Q: The target is annotated as a nitrilase/cyanide hydratase and apolipoprotein N-acyltransferase, and the chain here may be only one domain of it. Two sequences set the scene.
Target: MKSDLSERGETFREFWTERHLATLTTVRPDGTPHVVAVGVTVDFATGIARVITFRSSKKARMIKEAGEKGIPVAACQIDGPRWSTLEGRAVLREDPESVRDAENRYAARYRQPKPNPERVVIEITVTRVLGNA
Starting binder, a 67-residue minibinder: EFVFDEDNISVSELAARFGDNKDLAFIVLDFATNGDTLSDLKKYDLSPSERDEVEDFLKEIKKRASQ

A model of the two together, with the target as the first chain:
Amino acid sequence: MKSDLSERGETFREFWTERHLATLTTVRPDGTPHVVAVGVTVDFATGIARVITFRSSKKARMIKEAGEKGIPVAACQIDGPRWSTLEGRAVLREDPESVRDAENRYAARYRQPKPNPERVVIEITVTRVLGNA
Amino acid sequence: EFVFDEDNISVSELAARFGDNKDLAFIVLDFATNGDTLSDLKKYDLSPSERDEVEDFLKEIKKRASQ
């Protein structure tokens, strides 16, 4: 069941709106963790977090192989004493509308991404939130 | 040609190298996000000193990956 993040406090909203480096944790097919740096955007009303990448990246390939079921993932931000982790289930979206939407969200939080016909988006349905922010 | 991805770019190295200058860290992150190569650096609008810093870091990553 996805979380409605709009009811969390302003500190949470601010932390996920300010520009921060995040990590994305996934689990490799052999069971080992994969943790890499990503940019994340959060839609607080829908509880969807988004990470843009390219279709041949390792994280995109792992998620695509899981199909519509997706895989469990976690996205974490740490800034000194502040931290927040979004846990959820990720699926890969490759359709132009989803990609364009994710690119626009990324641009608003971070930077306008360069054109990339290989761009895809990881959509995370957030199910649990940890942290003090 | 060497293609940057998330496995080449360490979160701890980004933080250590660029510290609180997150603009440059996010540009380096874009290389992993886009699957860029060194030749793509010219597409980024950077000051000369910013370009040198990012290029040096990317070259270190590439050199390490080829060992």
What does the binding site look like?

A: It mixes greasy and positively charged surface. Target strands offer Val36, Ala37, Val38 and Ile52, with Leu21 on a nearby loop and Tyr106 and Tyr110 on a helix. Around them sit target Arg19, Lys58, Lys59, Arg111, Lys114 and Arg119. The starting binder meets the site mainly through its first loop and its second helix. Everything said here about structure or binding is a model's prediction, and no experiment has tested it.

Q: The starting design is the first template. Asp30 sits in the binder's second helix. What happens with D30E, which keeps the negative charge but lengthens the side chain?

A: The variant scores level with the template, so the template keeps Asp30. Asp30 hydrogen-bonds to target Tyr106, while Glu30 forms a salt bridge with target Arg111 instead. One polar contact is traded for another, which may be why the calculation sees little difference.

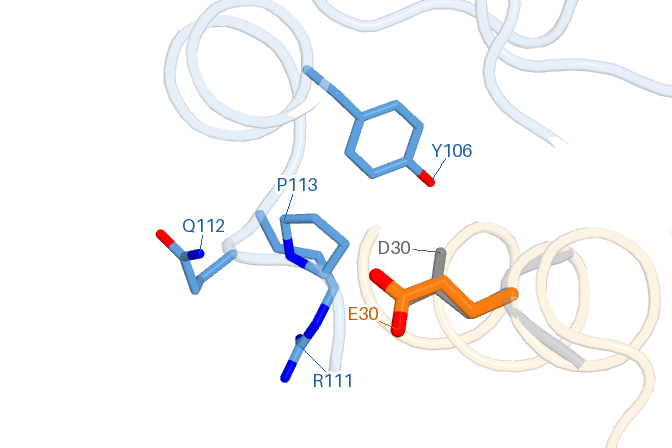
D30E with target residues Tyr106, Arg111, Gln112 and Pro113; the old side chain is gray, the new one orange and the target blue. In every panel, a dashed line is a polar contact in that particular model; a bond that most other predictions lack is treated as absent in the text.

Q: What about D30E/N34F, which adds a second mutation near the end of the same helix?

A: This variant is predicted to bind far better and becomes the template. Asn34 hydrogen-bonds to target Arg119 through its side chain; Phe34 gives that up and packs on target Ile52 and Tyr106. The backbone at 34 keeps its hydrogen bond to target Asn116. Glu30 now reaches both Tyr106 and Arg111. Since D30E alone changes little, most of the gain appears to come with N34F, at least alongside Glu30. A likely reason is that an aromatic ring suits this partly greasy patch better than a polar amide.

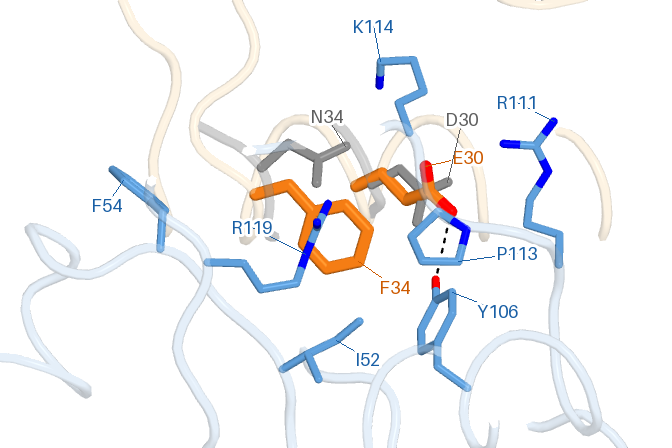
D30E/N34F with target residues Ile52, Phe54, Tyr106, Arg111, Pro113, Lys114 and Arg119.

Q: With Glu30 and Phe34 in the template, consider K22Q/L29I/G35V/K43Y. Two mutations are in helix 2, one is in the loop after it, and one is in helix 3.

A: The variant scores far below the template, which stays. In the template, Leu29 packs on target Leu21, Ala37 and Val38, and Lys43 lies against target Lys114; Lys22 and Gly35 make only light contact. The variant's pose is too uncertain to read new contacts from. With four mutations together, the contacts don't say which one does the harm.

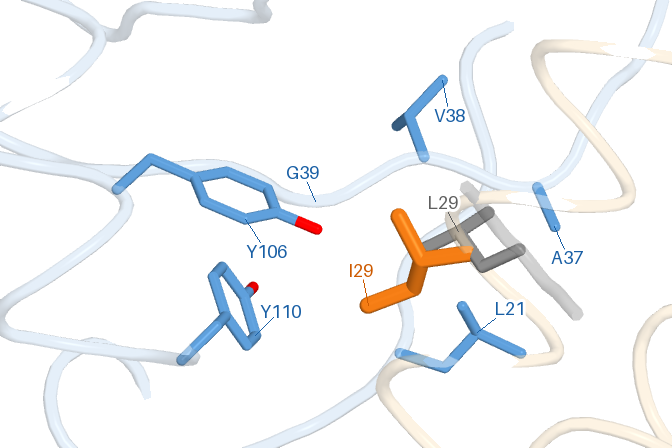
L29I with target residues Leu21, Ala37, Val38, Gly39, Tyr106 and Tyr110.

Q: And F4Q/T33I/F34Y/Y44Q? Phe4 and Tyr44 are in loops, Thr33 and Phe34 in helix 2.

A: It is strongly disfavored by the calculation, and the template is unchanged. Thr33 hydrogen-bonds to target Thr53 and Lys59 and, through its backbone, to Phe54. Tyr44 packs on target Arg111 and Lys114 and hydrogen-bonds to Lys114, while Phe4 only grazes Phe54. Isoleucine cannot replace threonine's side-chain hydrogen bonds, which may contribute. No reliable pose shows what the new residues do, and the four effects cannot be separated.

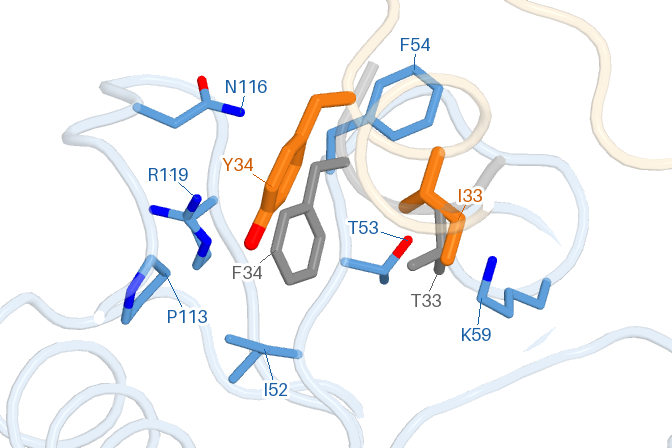
F34Y/T33I laid onto the earlier design's pose, with target residues Ile52, Thr53, Phe54, Lys59, Pro113, Asn116 and Arg119.

Q: Next is E6W/D7Q/A25Q/F26Q, with two mutations in the first loop and two in helix 2.

A: This one is expected to hurt badly, so the template stands. Glu6 and Asp7 form salt bridges with target Lys59 and Lys58, and Phe26 packs on target Arg19, His20, Leu21 and Tyr110. Ala25 only brushes Leu21. The variant removes two negative charges facing lysines as well as an aromatic ring, a plausible source of the loss. Its own contacts remain unresolved, and no single mutation can take the blame.

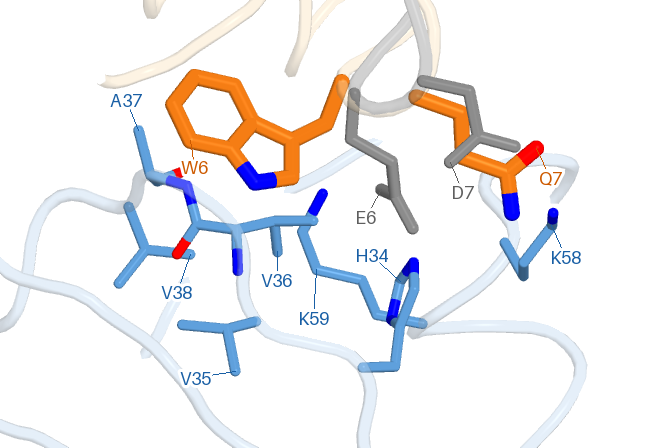
E6W/D7Q laid onto the earlier design's pose, with target residues His34, Val35, Val36, Ala37, Val38, Lys58 and Lys59.

Q: What does A25L do, as a single mutation in helix 2?

A: It is predicted to bind better, and Leu25 joins the template. Alanine hardly reaches target Leu21, whereas leucine packs firmly on it. The larger nonpolar side chain probably covers more of that greasy residue. Phe34 also gains packing on target Thr53, although Glu6 loses a hydrogen bond to His34 and Glu30 loses one to Tyr106.

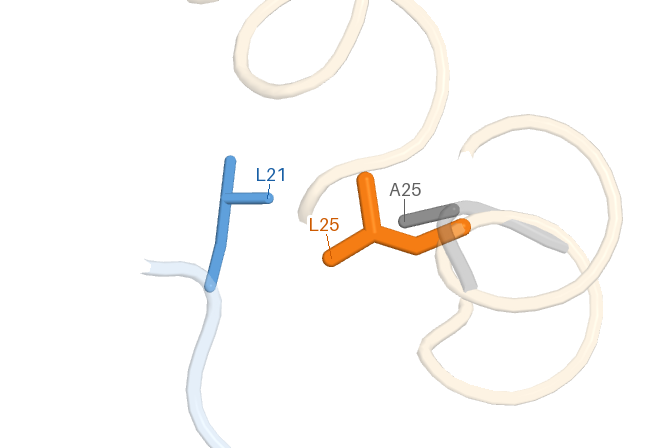
A25L with target residue Leu21.

Q: Consider V11A/L38I, with one mutation in helix 1 and one in helix 3.

A: The variant scores far below the template, and neither mutation is kept. Val11 packs on target Thr23, Val36 and Ala37; Ala11 keeps only Ala37. Residue 38 has no steady target contact before or after. Asp7's hydrogen bond to target His34 and Phe34's packing on Thr53 also disappear. The smaller alanine plausibly gives up packing, but L38I comes with it, so the cause stays open.

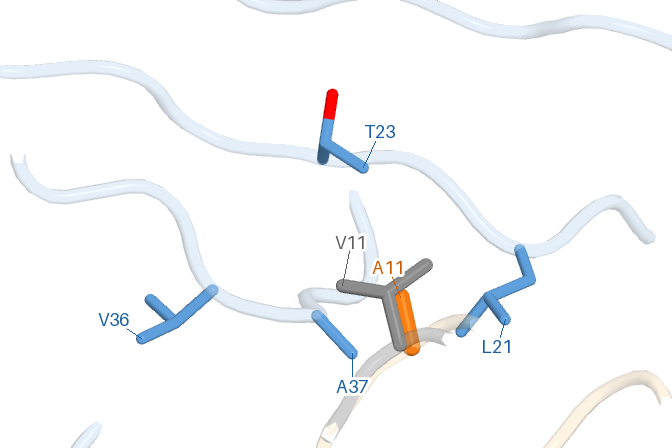
V11A with target residues Leu21, Thr23, Val36 and Ala37.

Q: What of A32V alone, again in helix 2?

A: On its own it is expected to hurt badly, so Ala32 remains. Neither alanine nor valine holds a steady contact with the target. The changes appear elsewhere: Leu25 loses its packing on target Leu21, and Thr33 loses side-chain hydrogen bonds to Thr53 and Lys59, while Glu6 gains one to His34. Why valine at 32 would bring this about is not visible in the contacts.

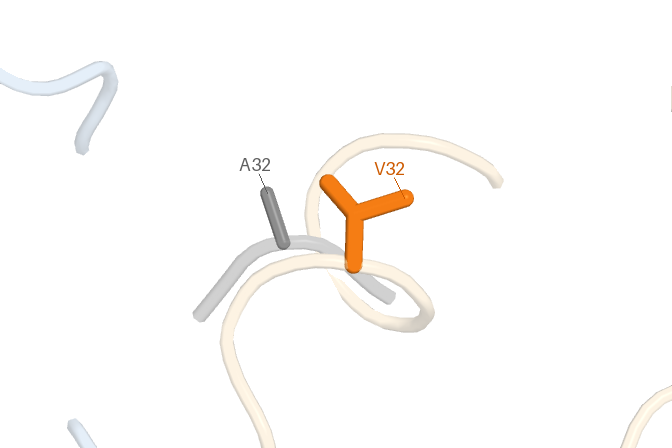
A32V, with no target residue close enough to be drawn.

Q: D7W/D23W/F26D/K43E rearranges charge and aromaticity at four positions, in the first loop and helices 2 and 3. How does it fare?

A: It is strongly disfavored, and the template carries on. Asp7 pairs with target Lys58 and Asp23 with target Arg19; both negative charges are lost. Phe26, packed among Arg19, His20, Leu21 and Tyr110, becomes a small charged residue. Lys43 packs on target Lys114 and hydrogen-bonds to it through its backbone. Losing the ring and two charge pairs probably outweighs the negative charges added elsewhere, but the pose is unreliable and the contributions are tangled.

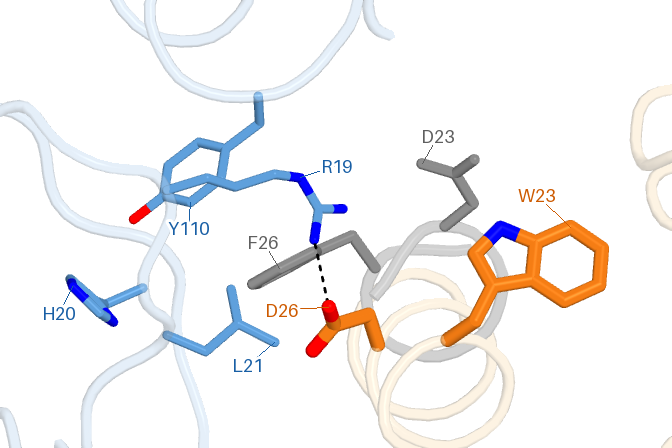
F26D/D23W with target residues Arg19, His20, Leu21 and Tyr110.

Q: Gly35 lies in the loop just after helix 2. What does G35Y do?

A: It is predicted to bind far worse, so glycine stays. The new tyrosine does find partners, packing on target Phe54 and Ser57 where glycine has only a light touch. In exchange, Glu6 loses its packing on target Lys58 and its hydrogen bond to the backbone of Lys59, and Thr33 loses one to Thr53. Perhaps the bulky ring disturbs its neighbors' contacts.

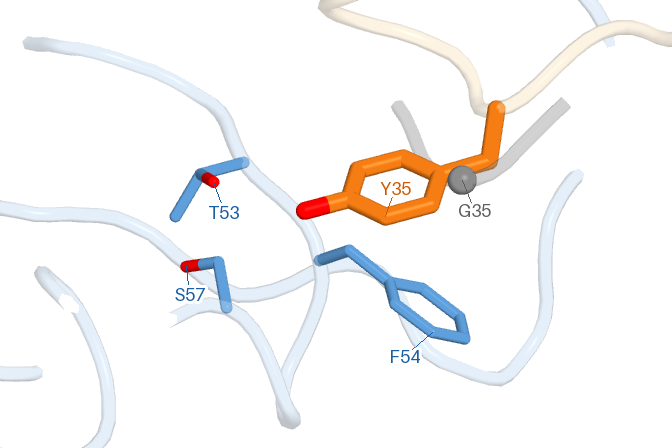
G35Y with target residues Thr53, Phe54 and Ser57.

Q: D7A/I27D removes a charge from the first loop and adds one in helix 2. What follows?

A: The variant scores far below the template and is dropped. Asp7 hydrogen-bonds to target His34 and forms a salt bridge with Lys58, neither of which alanine's side chain can do. Ile27 packs on target Arg111. An aspartate there might seem to suit an arginine, yet the pair of mutations fails. No dependable pose shows why, and the two are not separated.

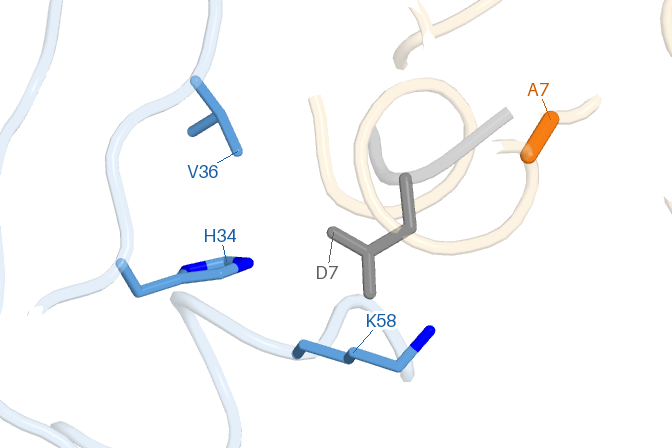
D7A laid onto the earlier design's pose, with target residues His34, Val36 and Lys58.

Q: V11A/K43T shortens one side chain in helix 1 and one in helix 3. What is the result?

A: It is expected to hurt badly, and the template is untouched. Ala11 makes only faint contact with target Leu21, Thr23 and Ala37. Thr43 barely meets Lys114 and loses the backbone hydrogen bond that Lys43 makes to it. Glu30 regains Tyr106 and the binder's Asp40 forms a salt bridge with Lys114, but Asp7 loses His34 and Thr33 loses Thr53. Reduced packing from both shorter side chains is a reasonable suspect.

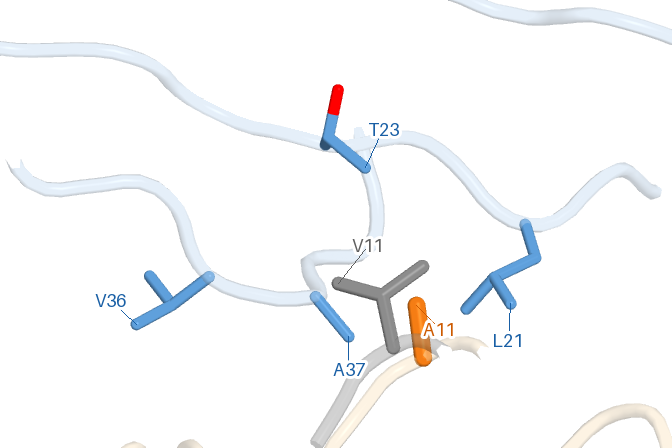
V11A, from the variant V11A/K43T, with target residues Leu21, Thr23, Val36 and Ala37.

Q: How about V11A/D52N, where residue 52 is in helix 4?

A: The calculation strongly disfavors it, so Val11 and Asp52 remain. Ala11 again holds only Ala37 of valine's three target partners. Residue 52 has no steady target contact in either form. Glu30 gains contact with target Tyr106 and Phe34 with Arg119, while Thr33 loses its side-chain hydrogen bonds to Thr53 and Lys59. Lost packing at 11 may matter, but this pair does not isolate it.

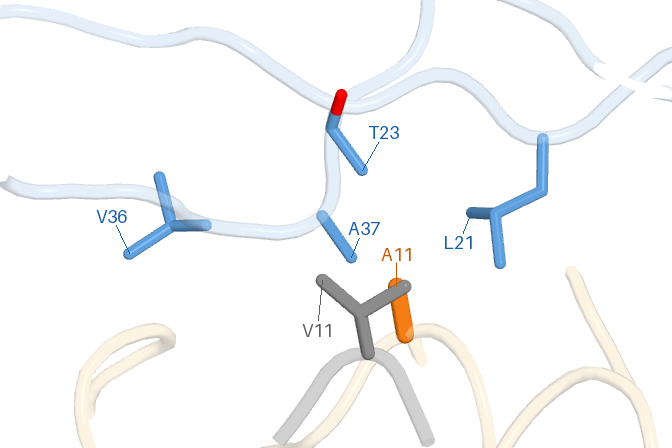
V11A, from the variant V11A/D52N, with target residues Leu21, Thr23, Val36 and Ala37.

Q: G35M places a flexible, nonpolar side chain in the loop after helix 2. Where does it land?

A: Far below the template, so Gly35 is retained. Met35 packs on target Phe54, and Phe34 picks up Pro113. Against that, Glu6 loses packing on target Lys58, and Thr33 loses both its backbone and side-chain hydrogen bonds to Thr53. As with tyrosine, added contact at 35 accompanies losses nearby, which suggests that side-chain bulk is poorly tolerated here.

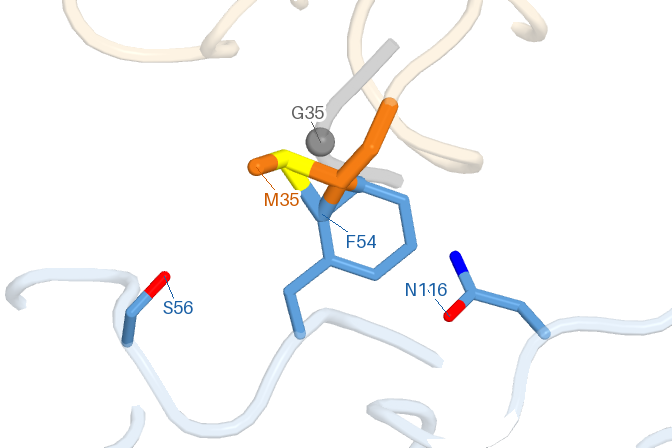
G35M with target residues Phe54, Ser56 and Asn116.

Q: What does F26K do as a single mutation in helix 2?

A: It is predicted to bind far worse, and Phe26 stays. The phenylalanine packs on target Arg19, His20, Leu21 and Tyr110. Lysine loses the aromatic ring and brings a positive charge close to Arg19, a likely mismatch. The new pose is not trustworthy enough to show where the lysine goes.

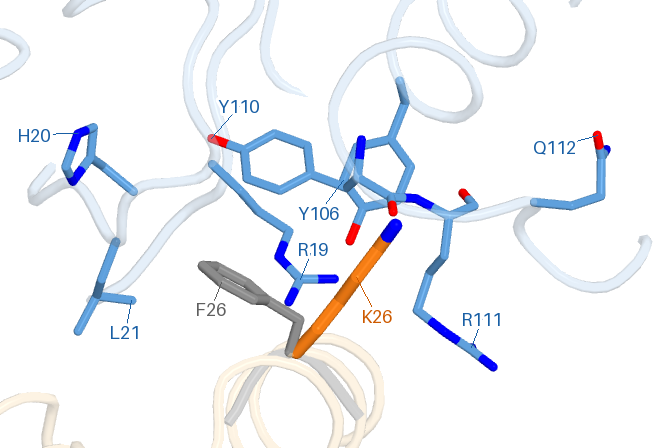
F26K laid onto the earlier design's pose, with target residues Arg19, His20, Leu21, Tyr106, Tyr110, Arg111 and Gln112.

Q: Consider D5G/D23S/L29Y/F34V, one mutation in the first loop and three in helix 2.

A: The variant is strongly disfavored and leaves no mark on the template. Asp5 and Asp23 form salt bridges with target Lys58 and Arg19. Leu29 packs on Leu21, Ala37 and Val38, and Phe34 on Ile52, Thr53 and Tyr106. Two charge pairs and an aromatic ring go at once, which could well be costly, but the replacements' contacts are unresolved and the shares unknown.

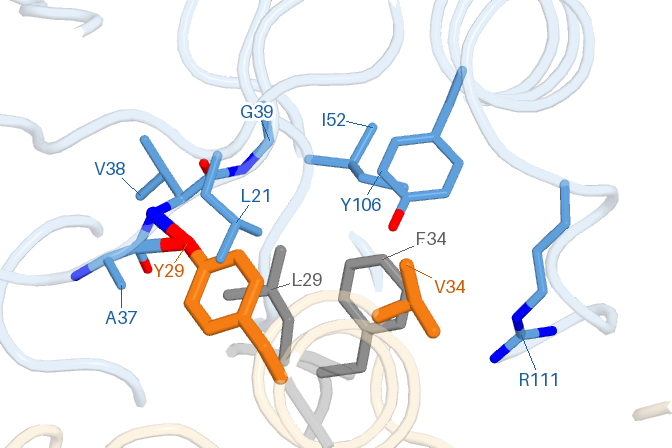
F34V/L29Y with target residues Leu21, Ala37, Val38, Gly39, Ile52, Tyr106 and Arg111.

Q: And L25Y/L29Y/E30L/K43P, with three mutations in helix 2 and one in helix 3?

A: It scores far below the template, which holds. Leu25 and Leu29 both pack on target Leu21, Leu29 also covers Ala37 and Val38, and Glu30 forms a salt bridge with Arg111. Leucine at 30 cannot keep that charge pair, one plausible cost among four. The pose is again too unsure to judge the tyrosines or the proline.

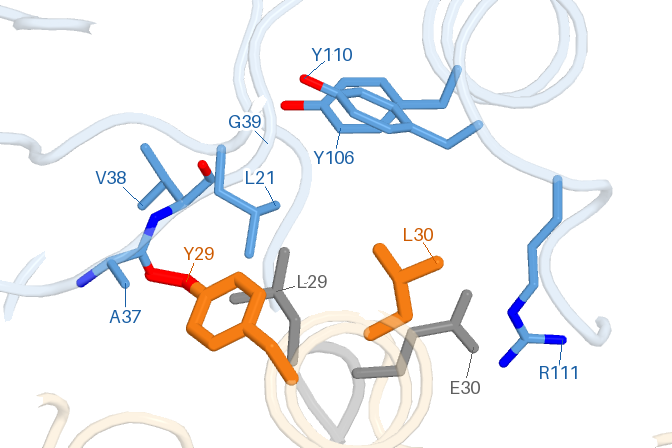
L29Y/E30L with target residues Leu21, Ala37, Val38, Gly39, Tyr106, Tyr110 and Arg111.

Q: L25H tests position 25 by itself. What does the calculation say?

A: It is expected to hurt badly, so Leu25 stays. Leucine packs on target Leu21; histidine is more polar and probably a poorer match for that greasy side chain. Its actual placement is not reliably modelled.

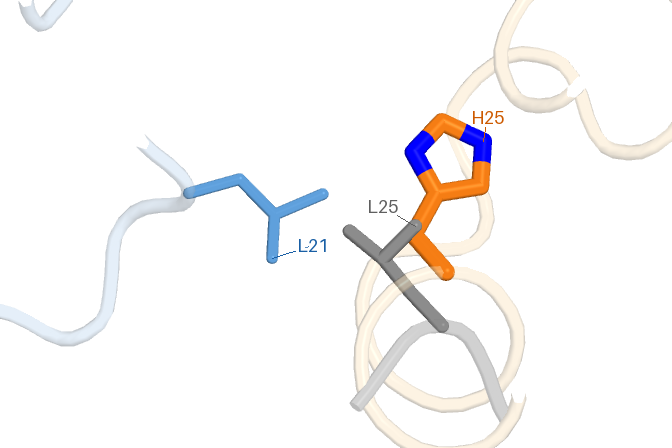
L25H with target residue Leu21.

Q: V11A/A15Q/A32V/E55K combines two mutations in helix 1 with one each in helices 2 and 4. How does it compare?

A: It is predicted to bind better, and all four mutations enter the template. Ala11 still packs only on target Ala37, Gln15 lightly touches Leu21, Val32 grazes Phe54, and Lys55 has no steady target contact. Glu6 gains Ser57, Glu30 a hydrogen bond to Tyr106, and Phe34 Pro113, while Thr33 loses its side-chain hydrogen bonds to Thr53 and Lys59. V11A fails in three earlier pairs and A32V fails alone, so the benefit depends on the combination. The contacts don't explain it.

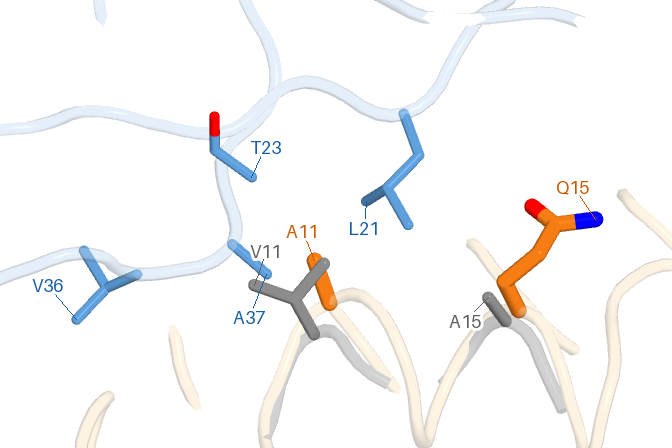
V11A/A15Q with target residues Leu21, Thr23, Val36 and Ala37.

Q: Which design is best overall?

A: This last variant is, and it is predicted to bind far better than the starting design. It carries V11A/A15Q/A25L/D30E/A32V/N34F/E55K, and its modelled interface is confident.
Final binder: EFVFDEDNISASELQARFGDNKDLLFIVLEFVTFGDTLSDLKKYDLSPSERDEVKDFLKEIKKRASQ

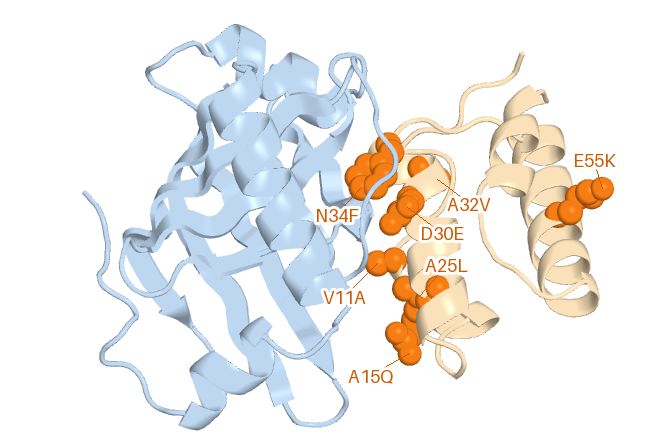
The whole final complex, target pale blue and binder pale orange, with side chains that differ from the start as orange spheres.

Q: What, then, does this target want from a binder?

A: The predictions favor a greasy, partly aromatic second helix flanked by negative charge. Position 26 wants an aromatic ring against target Arg19, His20, Leu21 and Tyr110: lysine alone is strongly disfavored, and glutamine and aspartate fail within groups. Position 25 wants leucine on target Leu21, above alanine and far above histidine. Position 34 favors phenylalanine over asparagine near Ile52 and Tyr106; tyrosine and valine fail there only in company, so they are not settled. Leu29 covers Leu21, Ala37 and Val38, but its replacements are likewise never tested alone.

Acidic side chains suit the target's positive rim: Asp5, Glu6 and Asp7 near Lys58 and Lys59, Asp23 at Arg19, and Glu30 at Arg111. At 30, aspartate scores about the same as glutamate in the starting design. Replacing the others always coincides with a large predicted loss, though always alongside other mutations. Thr33 and Lys43 contribute backbone hydrogen bonds, and their replacements are also tested only in groups.

The predictions advise against polar or positively charged replacements at 25 and 26, and against a bulky side chain at 35, where tyrosine and methionine each fail alone despite touching more of the target. Positions 11 and 32 call for caution: alanine at 11 and valine at 32 do badly in earlier variants yet belong to the best design, so their value depends on what surrounds them.